A minibinder against ribosomal protein L38E

The site on 50S ribosomal protein L38E from Thermoproteota posed a problem of mixed chemistry. Its β-strands displayed lysines and arginines among aromatic and aliphatic side chains, along with backbone groups open to hydrogen bonding. Any polar group that a binder buried there would have to give up water and find a partner in return.

Target sequence: MPKEVKTVEEFLEAAKRASECRVKKSYVYVKTENGVEKRPILKVKARTRRYLYTLKFEDYEKGLEFAKQLKDMVAKGEVCGGNLVVLDKDVEQQLS

Starting binder, 94 residues: DSELFRLMMRLMEQGAYVNENDFLRFLRLLREENGFDEFERELERFSDIGLDMMKNVLDDADDIIEDVEDPELRRAYREAKRRLRRVMRRRAAQ

Predicted starting complex, target first:
């Protein structure tokens, strides 16, 4: 069941209970005086038994910064059951 | 101005966080007689931006579908994606 969290702190509490975390790029469409702009956002997700917790970064670059921190925590076995999935190849390259 | 069309517009307005109840209602409407054909006809009228917005809706709804056990709703989701991809390919070939 999807569930949005609003802060990094909330997300990390869910990630401690999660069996897997995921990183996914998505998009928002913003009306400007020059028309509609497509802007990337980054989502991080924590899969628990009941909920798929999602934290949304409307600032994509800040999302990448956090995803790098998350990747390190996952590699140390601290969160996400040690399992991270990056769902986009371009994002995966940016995290390498 | 059908119920299906209005719900499509509502989902596109929701953007990167699609409401679960609205999305499941959308899938149920698609399963009604001629629902997928109506969906495809409406998509043919969308701008390129509109098609991309609907693609974003379907991509983000994967989180909703992951926990849906009803095989008919899961099939409807896969068929909606197939219909959208078909329209997008036709548009690109013009």
């Amino acid at each position: 069941m999807p569930k949005e969290v609003k802060t990094v702190e909330e997300f990390l509490e869910a990630a401690k209970r999660a069996s897997e975390c995921r990183v996914k790029k998505s998009y928002v469409y913003v009306k400007t005086e020059n028309g509609v702009e497509k802007r990337p956002i980054l989502k991080v997700k924590a899969r628990t038994r009941r909920y798929l917790y999602t934290l949304k970064f409307e600032d994509y670059e800040k999302g990448l910064e956090f995803a790098k921190q998350l990747k390190d925590m996952v590699a140390k076995g601290e969160v996400c059951g040690g399992n991270l999935v990056v769902l986009d190849k371009d994002v995966e390259q940016q995290l390498s | 101005d059908s119920e299906l069309f209005r719900l499509m517009m509502r989902l596109m307005e929701q953007g990167a966080y699609v409401n679960e109840n609205d999305f499941l209602r959308f899938l149920r409407l698609l399963r009604e007689e001629n629902g997928f054909d109506e969906f495809e006809r409406e998509l043919e009228r969308f701008s390129d931006i509109g098609l991309d917005m609907m693609k974003n809706v379907l991509d983000d709804a994967d989180d909703i579908i992951e926990d849906v056990e009803d095989p008919e709703l899961r099939r409807a989701y896969r068929e909606a994606k197939r219909r959208l991809r078909r329209v997008m390919r036709r548009r690109a070939a013009q």

Every structure and outcome below was computed rather than measured, so each statement about binding is a prediction drawn from a modeled interface.

At the start, the binder's fourth helix lay along the target, with Ile49, Asp52, Met53 and Asn56 near target Tyr29 and Val36, and Asp60, Asp63, Glu66 and Asp67 facing basic residues. A binder loop touched target Lys43 through Ala16 and Glu4 through Tyr17. Each step mutated the current lead and was compared with it.

Step 1. Asparagine in place of Gly15, serine in place of Ala16 and asparagine in place of Glu44 likely made the binder tighter than the starting design. Gly15 had made no steady contact, whereas Asn15 packed on target Val28 and hydrogen-bonded to the Tyr29 backbone. Ser16 kept the backbone hydrogen bond to target Lys43 and added bonds to Ser26 and the Tyr27 backbone. Position 44, in the third helix, stayed off the interface. Small polar loop residues plausibly suited the exposed strand, though no mutation was isolated. All three were carried forward in the new lead.

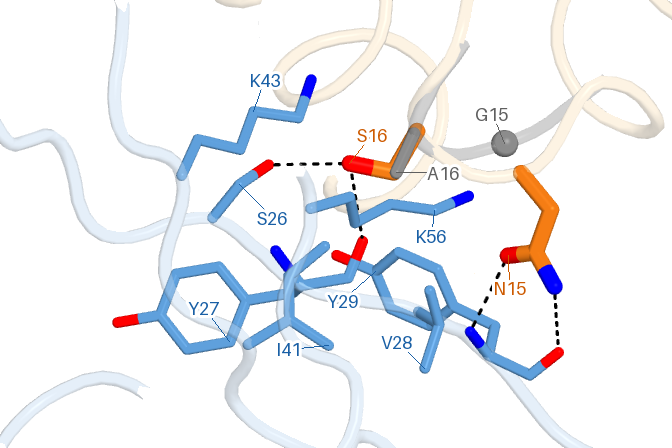
Asn15 and Ser16 in place of glycine and alanine near target Ser26, Tyr27, Val28, Tyr29 and Lys43, with old side chains gray, new ones orange and target residues blue. Each close-up shows one of several predicted models, with close polar atoms joined by dashes; the text follows the consensus of the predictions, so the two can differ.

Step 2. With glutamine in place of Ile49, threonine in place of Ile64 and aspartate in place of Glu66, predicted engagement was severely impaired. Gln49 still rested on target Val36, and position 64 remained peripheral. Glu66 had formed salt bridges with target Arg22 and Arg47, which the shorter aspartate apparently could not reach. Binder Asp63 picked up Arg22, but Ser16 lost its bonds to Ser26 and Tyr27. The current lead stood.

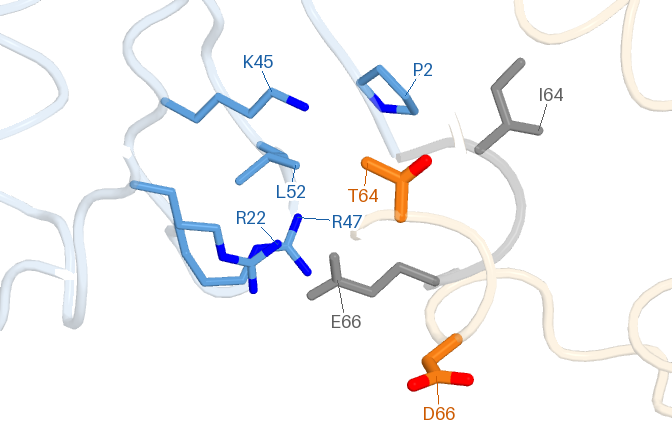
Asp66 and Thr64 in place of glutamate and isoleucine, with target Pro2, Arg22, Lys45 and Arg47.

Step 3. Aspartate in place of Tyr17, leucine in place of Ile49 and aspartate in place of Asn56 left the modeled interaction essentially undisturbed. Asp17 gave up tyrosine's packing and hydrogen bond at target Glu4 and sat near that like charge, but paired with target Lys56. Leu49 reached target Tyr29 as well as Val36. Asp56 traded bonds to target Ser26 and Tyr27 for a bond to Tyr29 and a salt bridge with Lys38. Gains and losses may have canceled, and nothing was carried forward.

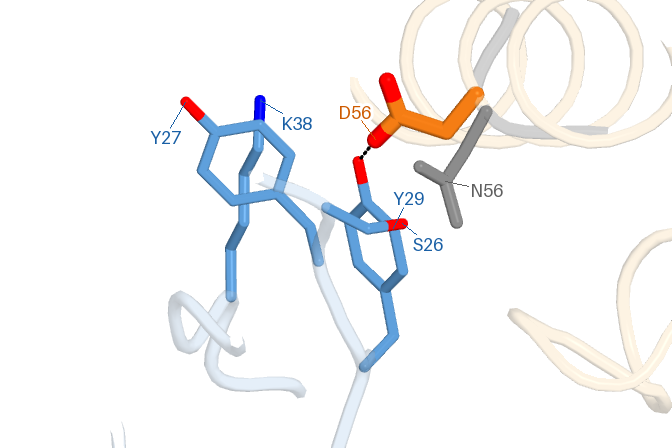
Aspartate in place of Asn56, with target Ser26, Tyr27, Tyr29 and Lys38.

Step 4. Methionine in place of Asn15, proline in place of Asp60 and phenylalanine in place of Ile64 likely made the binder far looser than the current lead. No reliable pose emerged, so new contacts could not be read. The mutations removed the amide at position 15 and the carboxylate that had joined target Ser26 and Lys43. Proline, lacking a backbone NH, may also have disrupted the fourth helix. The variant was dropped.

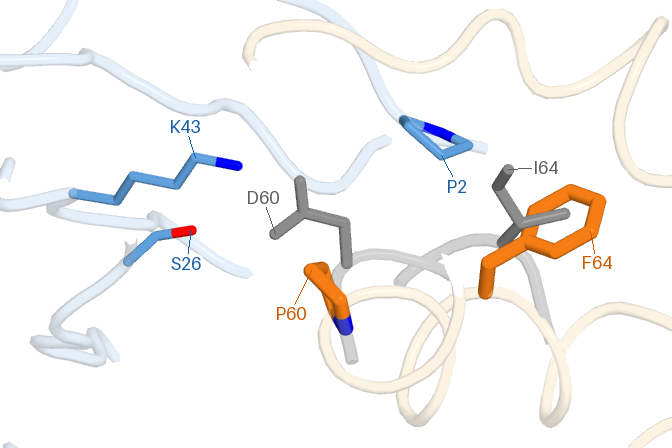
Pro60 and Phe64 in place of aspartate and isoleucine, laid onto the earlier pose beside target Pro2, Ser26 and Lys43.

Step 5. When the binder took on phenylalanine in place of Glu20, isoleucine in place of Asp52 and tyrosine in place of Met53, its predicted engagement fell sharply. Phe20, in the second helix, packed on target Met1 and Pro2. Ile52 packed on target Tyr29 and Val36 but gave up aspartate's hydrogen bonds to Tyr29 and salt bridge with Lys38. Tyr53 lost methionine's contact with Tyr29, the pose shifted, and binder Asn15 left its strand contacts. Added nonpolar surface seemed a poor exchange for these interactions, and the lead was retained.

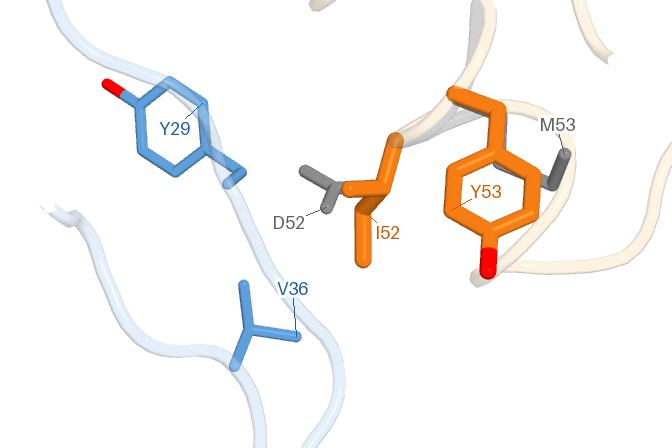
Ile52 and Tyr53 in place of aspartate and methionine near target Tyr29 and Val36, with the old binder laid onto the new pose.

Step 6. Due to phenylalanine in place of Tyr17 and serine in place of Glu20, the modeled interaction was reinforced. Tyrosine had packed on target Glu4 and hydrogen-bonded to its backbone, while phenylalanine spread across Pro2, Lys3, Glu4 and Thr54. Without a hydroxyl to satisfy, the ring may have settled more fully against their nonpolar atoms. Ser20 only grazed target Met1 and Pro2, as glutamate had, and binder Ile64 now packed on Pro2. The contacts pointed toward Phe17, although it was not tested alone. Both mutations entered the current lead.

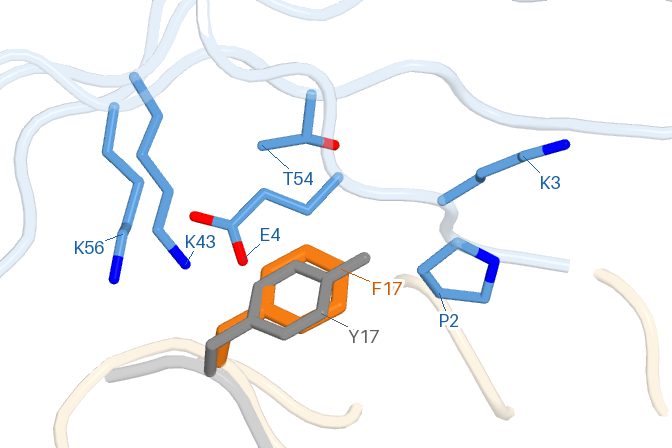
Phenylalanine in place of Tyr17, with target Pro2, Lys3, Glu4 and Thr54.

Step 7. Arginine in place of Asn56 and aspartate in place of Glu66 likely made the binder looser. Arg56 packed on target Tyr27 and Tyr29 but lost asparagine's bond to the Tyr27 backbone, and it brought positive charge to an already basic surface. Asp66 merely brushed target Arg22, suggesting again that the right charge needed sufficient reach. Neither mutation was kept.

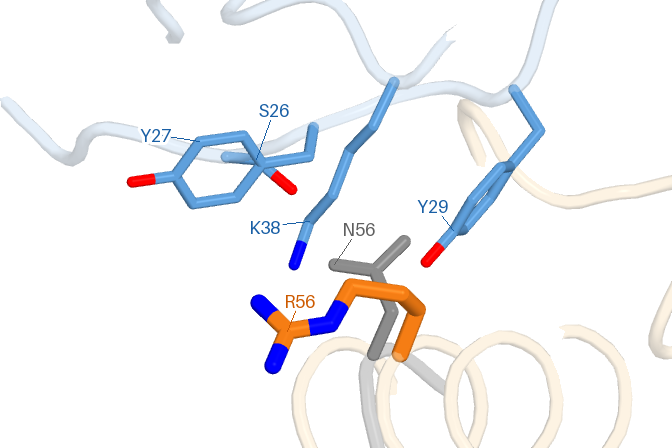
Arginine in place of Asn56, with target Ser26, Tyr27, Tyr29 and Lys38.

Step 8. With phenylalanine in place of Ile64 and tryptophan in place of Glu66, engagement was predicted to be greatly impaired. Phe64 extended isoleucine's packing on target Pro2 to Met1, while binder Asp67 lost its own packing there. Tryptophan can stack against arginine, but Trp66 found no steady contact to replace the salt bridges with target Arg22 and Arg47. The lead was unchanged.

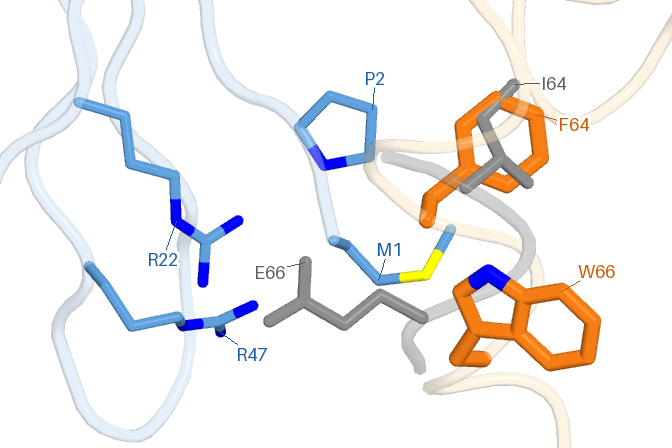
Phe64 and Trp66 in place of isoleucine and glutamate, with target Met1, Pro2, Arg22 and Arg47.

Step 9. With proline in place of Ser20 and glutamate in place of Asp52, the computed interaction held about level. Pro20 packed on target Pro2, which serine had only skimmed. Glu52 kept the salt bridge with target Lys38 and the packing on Tyr29, but lost the hydrogen bonds to that tyrosine. Extra packing, including binder Ile64 on target Met1, may have compensated. The pair was not adopted.

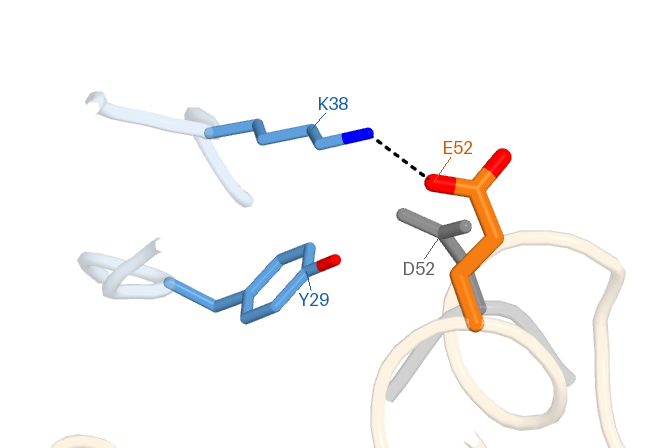
Glutamate in place of Asp52, beside target Tyr29 and Lys38.

Step 10. Glutamate in place of Asp52 and glutamine in place of Glu66 likely made the binder much looser than the current lead. Gln66 had glutamate's length without its charge and made only glancing contact with target Arg47. Glu52 still packed on target Tyr29 but this time lost Lys38 too. The pose shifted, rearranging the binder loop's hydrogen bonds. Since Glu52 had been tolerated in step 9, suspicion fell on the neutralized position 66, though Pro20 was also absent here. The lead stayed.

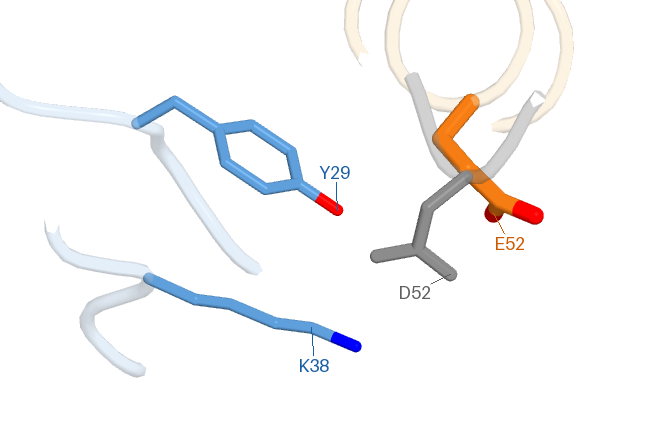
Glutamate in place of Asp52 in this variant, with target Tyr29 and Lys38.

Step 11. Once the binder took on serine in place of Ile49 and lysine in place of Glu66, its expected engagement was impaired. Ser49, small and polar, lost isoleucine's packing on target Val36. Lys66 made no steady contact, as might be expected of a cation facing target Arg22 and Arg47, and binder Asp63 stopped packing on Lys45. Either mutation could have contributed, and both were discarded.

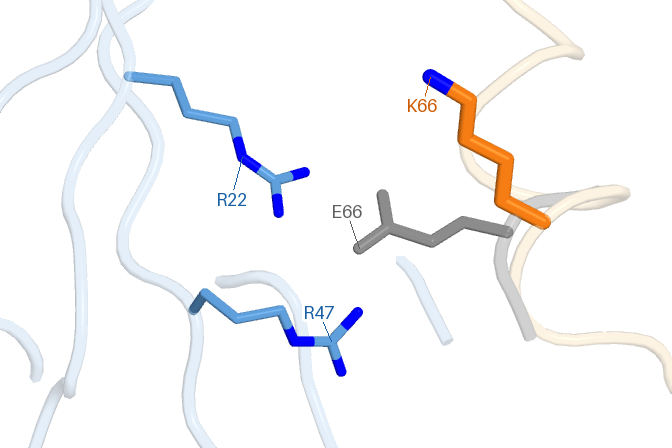
Lysine in place of Glu66, with target Arg22 and Arg47.

Step 12. Due to alanine in place of Phe17 and isoleucine in place of Asp52, the modeled interaction was badly undermined. Alanine's methyl group left the ring's patch on target Pro2, Lys3, Glu4 and Thr54 and scarcely reached Lys56. Ile52 again offered only packing on target Tyr29 and Val36. As in step 5, the pose shifted and binder Asn15 lost Val28 and Tyr29, hinting that the polar contacts of Asp52 helped hold the binder in register. The lead remained.

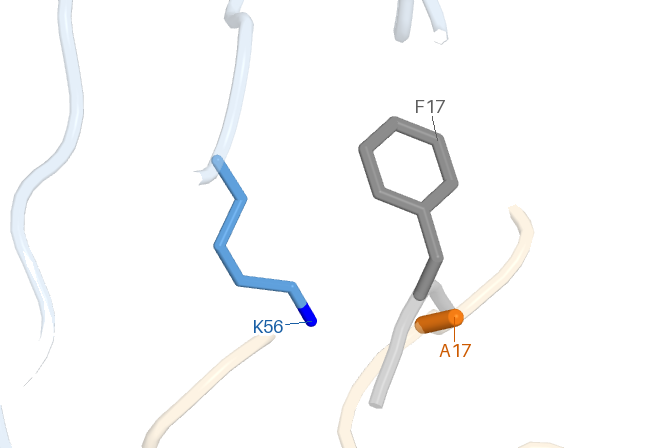
Alanine in place of Phe17 near target Lys56, with the old binder laid onto the new pose.

Step 13. Tyrosine in place of Asn56 and isoleucine in place of Glu66 likely loosened binding. Tyr56 packed on target Tyr27 and Lys38 and hydrogen-bonded to the lysine, but gave up the bond to the Tyr27 backbone. Binder Asn15 and Asp52 each lost a hydrogen bond with target Tyr29, perhaps displaced by the larger ring. Ile66 had no charge to offer the target arginines and made no steady contact. Neither was carried forward.

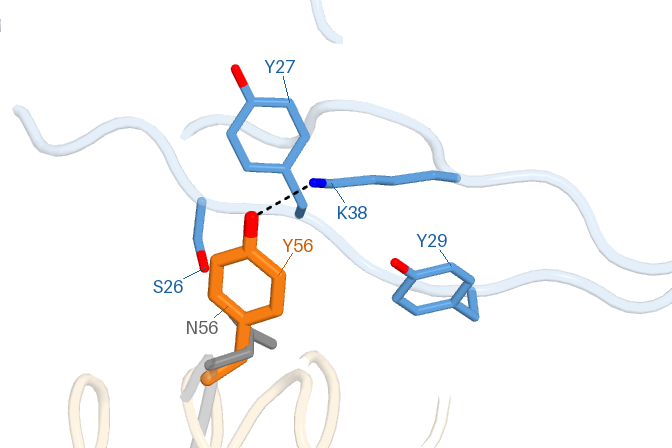
Tyrosine in place of Asn56, with target Ser26, Tyr27, Tyr29 and Lys38.

Step 14. With leucine in place of Asn15, tyrosine in place of Asn56 and tyrosine in place of Asp63, predicted engagement was severely impaired. The complex could not be placed with confidence. In the lead, both asparagines had bonded to the target backbone, and Asp63 had paired with target Lys45 while packing on Pro2 and Leu52. Replacing all three with bulkier, less polar groups may have removed too many anchors. The variant was set aside.

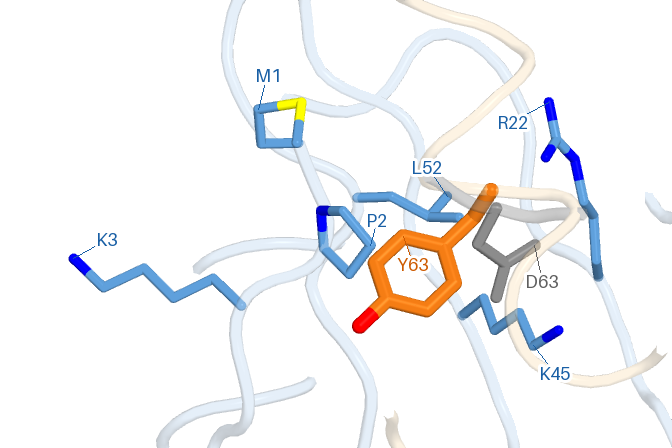
Tyrosine in place of Asp63, laid onto the earlier pose beside target Pro2, Arg22, Lys45 and Leu52.

Step 15. Due to alanine in place of Ile49, leucine in place of Met53 and serine in place of Asp60, the computed interaction was greatly undermined. The model gave no trustworthy arrangement, leaving the cause uncertain. The original residues had packed on target Val36, packed on Tyr29, and bridged Ser26 and Lys43, respectively. Serine could not supply the charge for Lys43, a loss shared with step 4. The lead was kept.

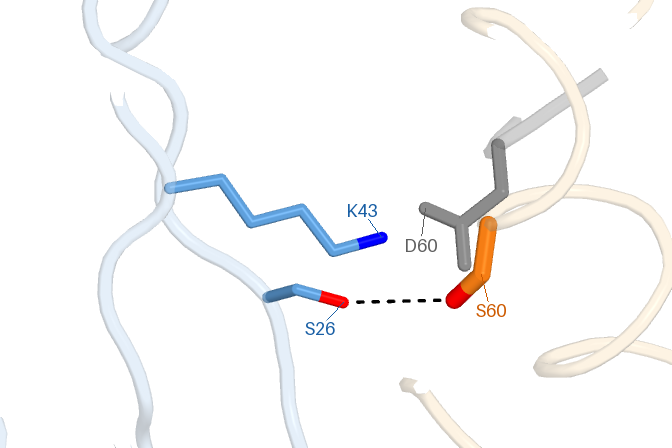
Serine in place of Asp60, with target Ser26 and Lys43.

Step 16. Glutamate in place of Asp52 and glutamate in place of Asp67 likely made the binder looser than the current lead. Glu52 kept target Lys38 but again lost the hydrogen bonds to Tyr29. Glu67 reproduced aspartate's contacts with target Met1 and Arg47, yet neighboring Glu66 lost its salt bridge to Arg47. The longer side chain may have competed for that arginine. Neither mutation was retained.

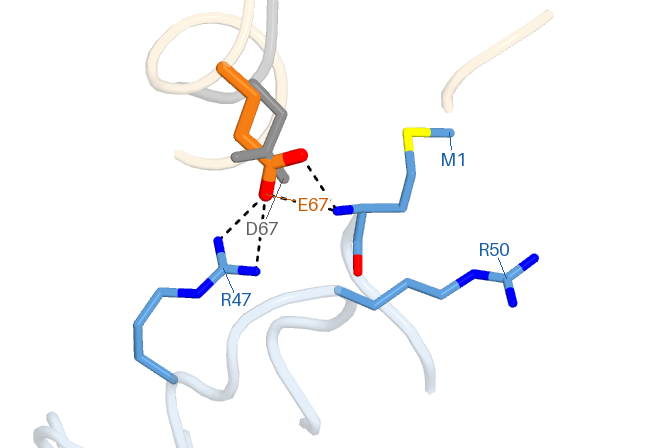
Glutamate in place of Asp67, with target Met1, Arg47 and Arg50.

The best design overall came from step 6 and carried Asn15, Ser16, Phe17, Ser20 and Asn44. It was predicted to bind more tightly than the start, with a confidently modeled interface.

Final binder: DSELFRLMMRLMEQNSFVNSNDFLRFLRLLREENGFDEFERELNRFSDIGLDMMKNVLDDADDIIEDVEDPELRRAYREAKRRLRRVMRRRAAQ

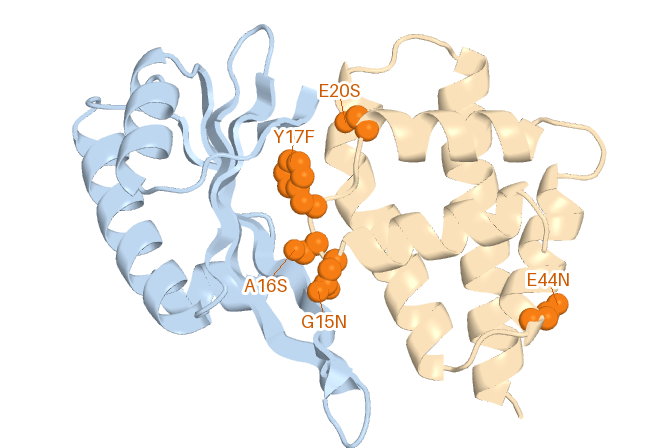
The whole final complex, with the target pale blue, the binder pale orange and side chains that differ from the start as orange spheres.

Although mutations were always tested in groups, the predictions favored a consistent chemistry. In the binder loop, they favored small polar residues, with Asn15 on the target's Tyr29 backbone and Ser16 by Lys43 and Lys56, followed by a nonpolar ring at position 17 over target Pro2, Lys3, Glu4 and Thr54. Along the fourth helix, they favored an aliphatic residue at 49 on target Val36, Met53 on Tyr29, Ile64 on Pro2, and a compact polar residue at 56.

The target's basic residues were best served by binder carboxylates of fitting length: Asp52 for Lys38 and neighboring Tyr29, Asp60 for Lys43, Asp63 for Lys45, Glu66 for Arg22 and Arg47, and Asp67 for Arg47. Every variant that replaced Glu66 was predicted to be weaker, whether the substitute was shorter, neutral, nonpolar or positive. The predictions also argued against trading polar anchors at 15, 52, 60 and 63 for nonpolar or uncharged groups, placing bulky residues at 56, and shrinking positions 17 or 49 to alanine.